The starting design was a 66-residue minibinder modelled against a DUF4376 domain-containing protein from Bacillota; the target sequence used may be a single domain of that protein.

Target sequence: MIIYKKTKGFEQRSDKPNENWADEDCFVVEDNSELAGKIIQAYPYYEFITDSKGNLIDVEVLDNPNILTNSKEVKIAQSKQQLAEFLQQNPLQFTDGKLYSVTEEKQTLLANAIQVYQMKVQAGLLATLKWNATGEECTEWTLEELSTLALAIAEYVEPLVAHQQSLEVQIRNATTLEELEGIEINYEMV

Starting binder sequence: SPASLLDLLVAQFRRQIERDPGFVDAMTPSIEEIERRYGSSGKRPYKRLQARAFRQAVEEVEEERR

Folding the sequences together gives this model.
């Protein structure tokens, strides 16, 4: 997360964040850190706290009429981050007894591999499908086998994604900080 | 009727059972754990579907061998 010193405006970036951004005009804070959350919640009603070298170490929070709106933004981001962590920690056991990654990145790679394979077959090109269980080397799969894995992953993940979307609705509908704080982010029970 | 995800999982399990004589014994503990934890809960629909597909595949192969 990049924070502009003059305006206190901030940007969250998913690609190569932090490269060449920290300078006289900007601070850089790790995305999804406690400090990043504190800055977003307090925005723009806070003061920078720097060390003797000018590095941002904390903020002093002031009275903030935007605290509910900003706290919703932070909690929505937390719900997304906790889903990503849950998927990383909970691979799918498939019909071969092996564990397969269900992270968002691996779901995209799997869908692309199947799509590219089908495009190659239609074009009369040589096509193979390779995939791996967690911690194993890739092996060759048939289209039927790998498509079945993709459907299994989709069935496994769909209720988790739907739950995260429901949490966003609940968070947006909260009218007090107490109500917002009472919303539990928990994927174990889905 | 159209093929379902259940039918696809059953077919995959059947291939494993037919290729590997030890597969059923190796897989059964994890299936029993799913059935114990989730069998009546309505939660973890994929895990419950997998357990159902495994039991159906075992039954179908055993019936064919009689």
């Amino acid at each position: 997360m990049i924070i502009y010193k003059k305006t206190k405006g901030f940007e969250q970036r998913s690609d190569k964040p932090n490269e060449n951004w920290a300078d006289e005009d900007c601070f850089v804070v790790e995305d999804n850190s406690e400090l990043a959350g504190k800055i977003i919640q307090a925005y723009p009603y806070y003061e920078f706290i720097t060390d003797s070298k000018g590095n941002l170490i904390d903020v002093e929070v002031l009275d903030n009429p935007n605290i509910l709106t900003n706290s919703k933004e932070v909690k929505i981001a937390q719900s997304k981050q906790q889903l990503a962590e849950f998927l990383q920690q909970n691979p799918l056991q498939f019909t071969d007894g092996k564990l397969y990654s269900v992270t968002e990145e691996k779901q995209t790679l799997l869908a692309n591999a199947i799509q590219v394979y089908q495009m190659k077959v239609q074009a009369g090109l040589l096509a193979t499908l390779k995939w791996n269980a967690t911690g194993e080397e890739c092996t060759e799969w048939t289209l039927e086998e790998l498509s079945t894995l993709a459907l299994a992953i989709a069935e496994y993940v769909e209720p988790l994604v739907a739950h995260q979307q429901s949490l966003e609705v609940q968070i947006r509908n909260a009218t007090t900080l107490e109500e917002l704080e009472g919303i539990e982010i928990n994927y174990e029970m889905v | 009727s159209p093929a379902s995800l259940l039918d696809l999982l059953v077919a995959q399990f059947r291939r494993q059972i037919e290729r590997d004589p030890g597969f059923v014994d190796a897989m059964t503990p994890s299936i029993e754990e799913i059935e114990r934890r989730y069998g009546s809960s309505g939660k973890r629909p994929y895990k419950r579907l997998q357990a159902r597909a495994f039991r159906q595949a075992v039954e179908e192969v055993e019936e064919e061998r009689r």

The binder placed three helices and a loop on the target. Its helix 1 ran past the target's Thr95 and Asp96 and along a target helix: Leu5 packed on Leu151 and Glu155, Leu9 and Phe13 on Thr95, Gln12 on Thr95, Glu145 and Thr148, and Gln16 on Asp96, while Arg15 formed a salt bridge with Glu144. In binder helix 2, Phe23 packed on Asp96, Met27 on Gln93 and Gly97, and Ser30 hydrogen-bonded to Gln93. The loop that followed brought Lys43 against the target's Met189. In helix 3, Pro45 packed on Pro159, Tyr46 settled among Leu92, Ala152, Glu155 and Tyr156, and the side chain of Gln50 hydrogen-bonded to the backbone of Gln93 and Phe94.

The structures and the binding effects described here were all computed; none was measured. In each round the mutations were made together on the baseline, meaning the best-ranked design up to that point, and the baseline changed only when a round improved on it.

## Round 1: F13V, Q16F, S30D

F13V and Q16F altered the face of helix 1 near the target's Thr95 and Asp96, and S30D altered helix 2 beside Gln93. Together they left the modelled interface essentially unchanged, so the starting design remained the baseline. Val13 still packed on Thr95, as Phe13 had. Phe16 touched Thr95 as well as the Asp96 that Gln16 had contacted, and Asp30 kept the hydrogen bond to Gln93 that Ser30 had made. The extra aromatic surface at position 16 may have brought little because its main neighbour, Asp96, is charged.

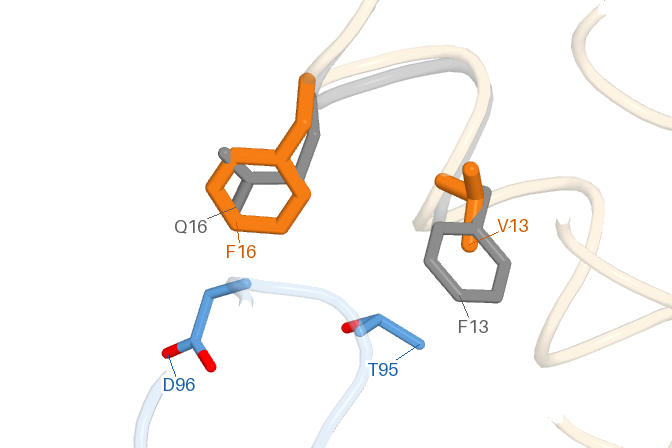
Close-up of Q16F and F13V, with the old side chains in gray, the new ones in orange and the target's Thr95 and Asp96 in blue. The close-ups each come from a single predicted structure, whose polar contacts are dashed; some don't hold up in repeat predictions, and the text doesn't count them.

## Round 2: F13Y, S30D, K43R

This round again placed Asp at position 30, now with Tyr at position 13 and K43R in the loop facing the target's Met189. The modelled interface improved, and all three mutations were carried into the baseline. Tyr13 packed on Thr95 just as Phe13 had, and Asp30 again hydrogen-bonded to Gln93. Arg43 reached Val190 in addition to Met189, perhaps because its side chain is longer than that of lysine. Nearby, the side chain of Arg44 gained a hydrogen bond to the backbone of Val190, and that of Tyr46 gained one to the backbone of Gln93. The three changes arrived together, so the gain cannot be assigned to any one of them.

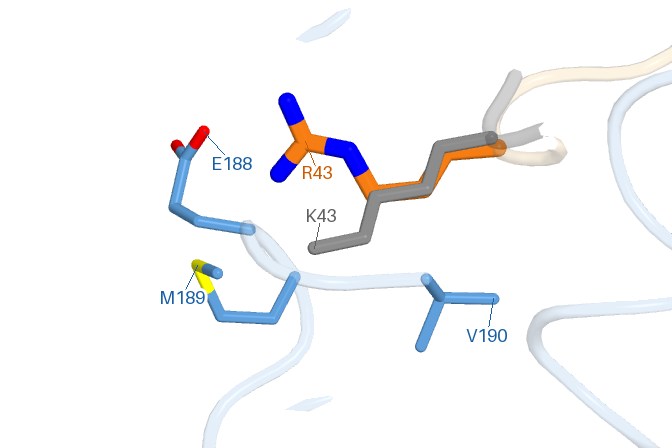
Close-up of K43R, with the target's Glu188, Met189 and Val190.

## Round 3: L6F, Y13F

L6F enlarged a helix 1 side chain that had no steady contact with the target, while Y13F took position 13 back to the starting residue. The modelled interface held level, and the baseline stayed as it was. Phe6 found no steady target contact either. Phe13 packed on Thr95 as Tyr13 had, which suggests that the aromatic ring, shared by both residues, mattered more there than the tyrosine hydroxyl. Around them, Leu9 lost its packing on Thr95 and Met27 regained contact with Gln93.

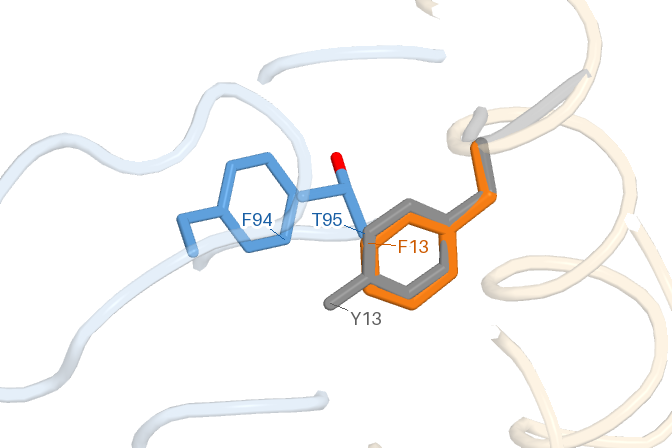
Close-up of Y13F, with the target's Phe94 and Thr95.

## Round 4: L5W, R19Q, P45M

L5W put a much larger side chain near the start of helix 1, R19Q changed a residue without steady target contact, and P45M replaced the proline resting on the target's Pro159. The modelled interface deteriorated severely, and the baseline was kept. Trp5 still packed on Leu151, Ala152 and Glu155, the same residues Leu5 had touched, so the contact list alone does not explain the drop. Its bulk may have fitted poorly. Met45 shifted from Pro159 to Glu155, and elsewhere Arg44 lost its salt bridge with Glu188 and Tyr46 its packing on Tyr156. Any of these changes could have contributed.

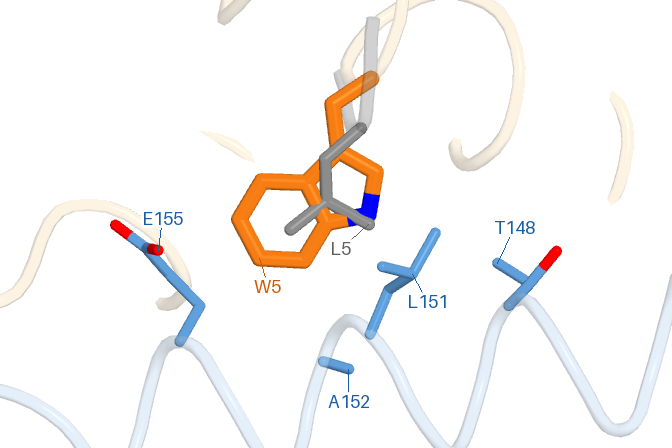
Close-up of L5W, with the target's Thr148, Leu151, Ala152 and Glu155.

## Round 5: L5D, Y13H, D30E

L5D placed a negative charge where Leu5 had packed on Leu151, Ala152 and Glu155; Y13H changed the ring over Thr95; and D30E lengthened the acid beside Gln93. A severe deterioration of the modelled interface followed, and the mutations were dropped. The prediction gave no trustworthy placement for this variant, so its new contacts cannot be read. A likely contributor was Asp5, a charged side chain set among nonpolar residues and close to the like-charged Glu155, but the round did not separate it from the other two changes.

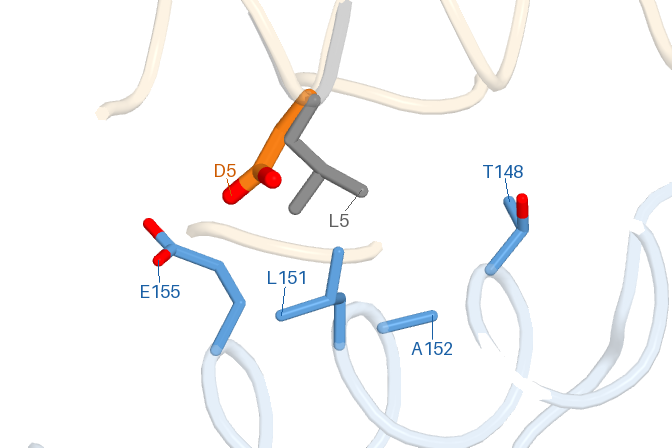
Close-up of L5D, the variant laid onto the earlier design's pose, with the target's Thr148, Leu151, Ala152 and Glu155.

## Round 6: L5D, P45L

L5D was tried again, this time beside P45L in helix 3, where Pro45 had packed on the target's Pro159. Once more the modelled interface deteriorated severely, and the baseline did not move. As in the previous round, the binder's position could not be predicted with confidence, leaving no contacts to compare. Asp5 was the one mutation common to both rounds, which strengthens the inference that an acid was poorly suited to this spot, although P45L may have added to the loss.

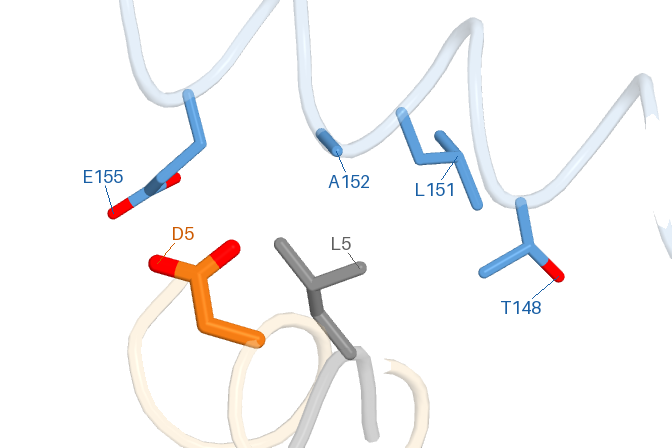
Close-up of L5D, the variant laid onto the earlier design's pose, with the target's Thr148, Leu151, Ala152 and Glu155.

## Round 7: Q16L, R44V, P45L

Q16L made helix 1 greasier near Asp96, R44V removed a positive charge from the loop, and P45L returned in helix 3. The modelled interface deteriorated, and none of the three was kept. Leu16 packed on Thr95 instead of Asp96. Arg44 had packed on Phe86, formed a salt bridge with Glu188 and hydrogen-bonded through its side chain to the backbone of Glu188 and Val190; Val44 packed on Tyr156 and kept only a bond between its own backbone and that of Val190. Leu45 made slight contact with Glu155 and none with Pro159. Losing the charge opposite Glu188 may have hurt, though Arg37 formed a new salt bridge with that residue.

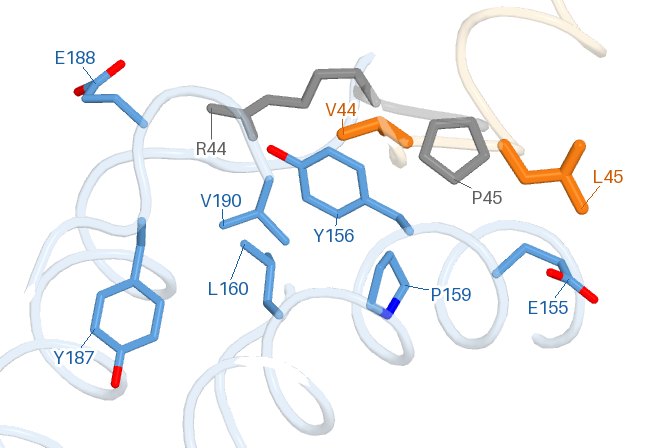
Close-up of R44V and P45L, with the target's Glu155, Tyr156, Pro159, Leu160, Tyr187, Glu188 and Val190.

## Round 8: L8Y, Y13F, L49F

L8Y and L49F enlarged two side chains at the edge of the contact, in helices 1 and 3, and Y13F was repeated. The modelled interface deteriorated, so the baseline stood. This happened even though contacts grew: Tyr8 packed on Thr148 and Leu151, where Leu8 had only grazed them, and Phe49 packed firmly on Glu155. Phe13 stayed on Thr95. The added bulk may have cost more in fit than it returned in contact, but the contacts do not show whether Tyr8 or Phe49 was responsible.

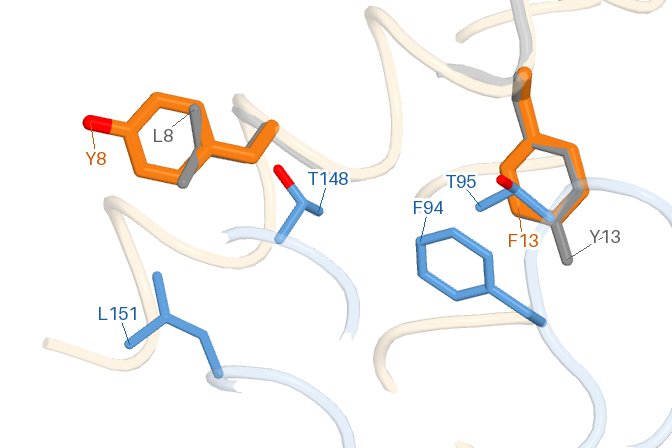
Close-up of L8Y and Y13F, with the target's Phe94, Thr95, Thr148 and Leu151.

## Round 9: Q12L, Y13F

Q12L exchanged a polar side chain for a nonpolar one in the middle of helix 1, next to another Y13F. The modelled interface neither gained nor lost appreciably, and the baseline was retained. Gln12 had packed on Thr95 and Glu145; Leu12 covered those two and also Phe94 and Thr148. Phe13 again packed on Thr95. Leucine probably suited Phe94 because both are nonpolar, yet the wider contact did not lift the ranking here.

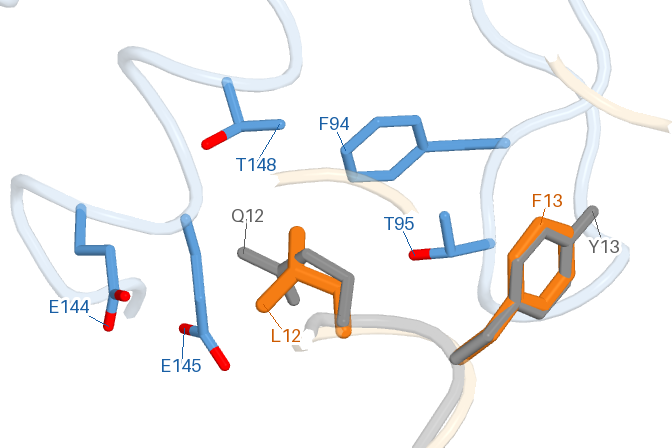
Close-up of Q12L and Y13F, with the target's Phe94, Thr95, Glu144, Glu145 and Thr148.

## Round 10: L5M, L8N, Y13Q

L5M kept position 5 nonpolar, while L8N and Y13Q introduced polar side chains further along helix 1. The modelled interface deteriorated, and the baseline was left alone. Met5 packed on Leu151 and Ala152 but no longer on Glu155. Asn8 packed on Thr148 without the slight touch on Leu151 that Leu8 had made. Gln13 stayed on Thr95 and added a hydrogen bond from its side chain to that residue's backbone, while Leu9 lost its own contact there. Trading nonpolar surface for amide groups may have weakened this face, though the share of each mutation is unknown.

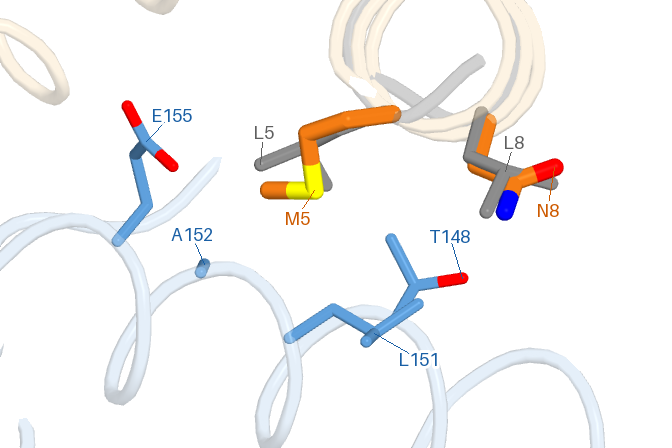
Close-up of L5M and L8N, with the target's Thr148, Leu151, Ala152 and Glu155.

## Round 11: Q12L, Q16K

Q12L came back, now paired with Q16K one helical turn further on, beside the target's Asp96. The modelled interface improved, and both mutations joined the baseline. Leu12 packed on Phe94, Thr95, Glu145 and Thr148, as it had in round 9. Lys16 packed on Asp96 as Gln16 had, but with a positive charge near an acidic residue, which may have helped. Since Q12L had made little difference beside Y13F, Lys16 or the pairing itself seems the likelier source of the gain, without proof of either.

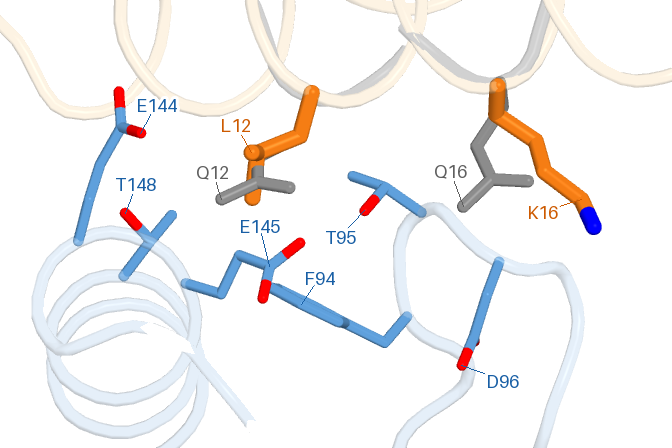
Close-up of Q12L and Q16K, with the target's Phe94, Thr95, Asp96, Glu144, Glu145 and Thr148.

## Round 12: L5K, L8Q, K16H

L5K and L8Q made the early part of helix 1 more polar, and K16H replaced the new lysine near Asp96. The modelled interface deteriorated severely, and the mutations were discarded. No reliable pose emerged, so the fate of individual contacts is unknown. Lys5 carried a charge opposite to that of Glu155, yet this did not rescue the design; burying any charge against Leu151 and Ala152 may have been unfavorable.

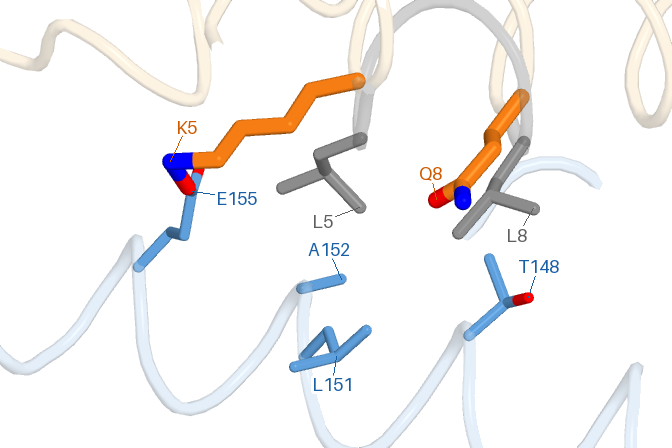
Close-up of L5K and L8Q, with the target's Thr148, Leu151, Ala152 and Glu155.

## Round 13: K16R, R43K, Y46F

K16R and R43K each swapped one positively charged residue for another, and Y46F removed a hydroxyl from the aromatic side chain at the centre of helix 3's contact. The modelled interface deteriorated, and the baseline persisted. Arg16 still packed on Asp96, while Lys43 kept Met189 but lost Val190. Phe46 remained against Leu92, Ala152, Glu155 and Tyr156 but, lacking the hydroxyl, lost the hydrogen bond to the backbone of Gln93. That loss is a plausible cause, although Arg44 also gave up its salt bridge with Glu188.

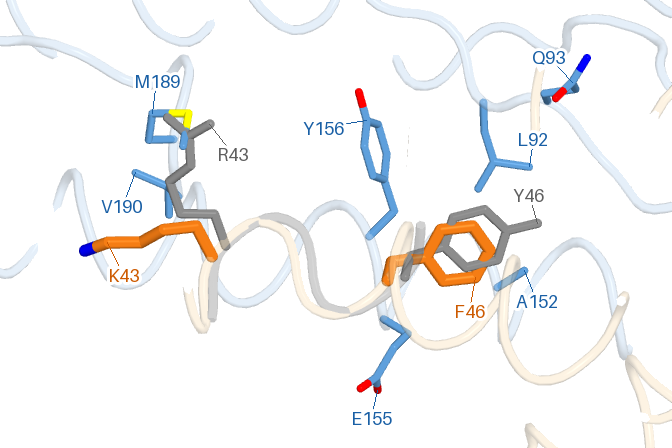
Close-up of Y46F and R43K, with the target's Leu92, Gln93, Ala152, Glu155, Tyr156, Met189 and Val190.

## Round 14: F23L, R44Y, Y46F

F23L shrank the helix 2 side chain over Asp96, R44Y put an aromatic ring in the loop, and Y46F was repeated. The modelled interface deteriorated severely, leaving the baseline in place. Leu23 only grazed Asp96. Tyr44 packed on Val190 but lost Arg44's salt bridge with Glu188 and its side-chain hydrogen bonds to the backbone of Tyr187, Glu188 and Val190. Phe46 kept its packing and again lacked the bond to Gln93. With contacts weakened at three places, the damage may have been shared.

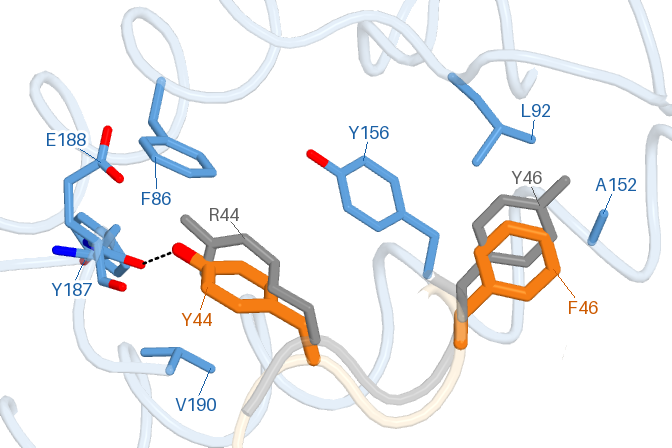
Close-up of Y46F and R44Y, with the target's Phe86, Leu92, Ala152, Tyr156, Tyr187, Glu188 and Val190.

## Round 15: K16R, R43K, R44G

K16R and R43K were tried again, now with R44G, which stripped the loop residue of its side chain. The modelled interface was much the same as before, and the baseline was not replaced. Arg16 made only light contact with Thr95 and Asp96, and Lys43 packed on Met189 alone. Gly44 lost the salt bridge and side-chain hydrogen bonds of Arg44, keeping a backbone-to-backbone bond with Val190. Pro45 and Leu49 gained packing on Glu155, which may have offset some of the loss. Round 13 had shared K16R and R43K, so the comparison points to Y46F as its more costly change.

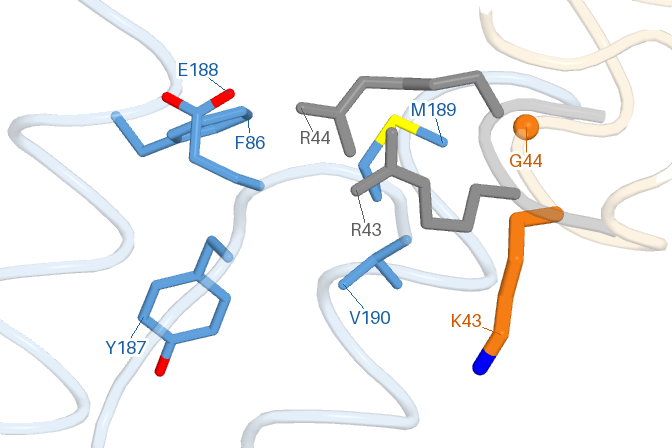
Close-up of R44G and R43K, with the target's Phe86, Tyr187, Glu188, Met189 and Val190.

## The final design and what this target wants

The best design was the baseline set in round 11, which carried F13Y, S30D, K43R, Q12L and Q16K. Its modelled interface was predicted with confidence and ranked far better than that of the starting design.

Final binder sequence: SPASLLDLLVALYRRKIERDPGFVDAMTPDIEEIERRYGSSGRRPYKRLQARAFRQAVEEVEEERR

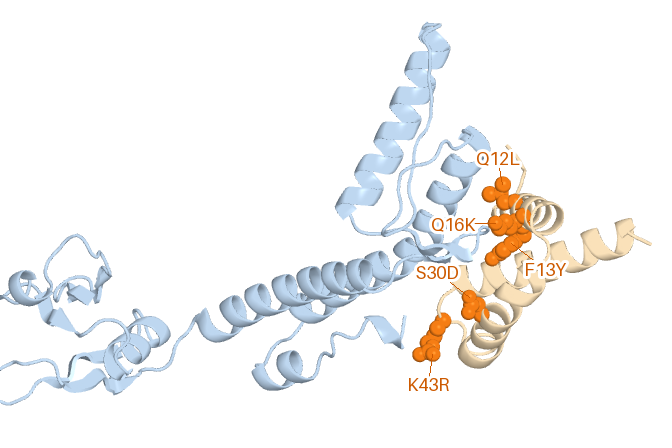
The whole final complex, with the target in pale blue, the binder in pale orange and the side chains that differ from the start as orange spheres.

The predictions favor a nonpolar side chain of leucine's size at binder position 5, against the target's Leu151, Ala152 and Glu155. Asp, Lys, Trp and Met all appeared in designs that ranked lower, and the two charged residues coincided with severe losses, though never alone. Position 8 is best left as Leu, since Tyr, Asn and Gln all came in weaker combinations.

Further along helix 1, Leu12 offers nonpolar cover for Phe94 and Thr148, and Lys16 places a positive charge by Asp96; the pair improved the prediction together. Either Tyr or Phe seems acceptable at position 13, over Thr95.

In helix 3, Tyr46 is favored because it combines broad packing with a hydrogen bond to the backbone of Gln93, and both rounds that removed its hydroxyl lost ground. Pro45, against Pro159, is also worth keeping, as Met and Leu appeared only in weaker designs. In helix 2, Asp30 can hydrogen-bond to Gln93, and Phe23 is better not trimmed, though the evidence for each is confounded.

The loop is less settled. Arg43 and Lys43 both rest on Met189, and Arg44 makes many contacts around Glu188, yet glycine there cost little in its one trial. What to avoid is clearer: charge at position 5, extra bulk at positions 5 and 8, and the loss of the Tyr46 hydroxyl.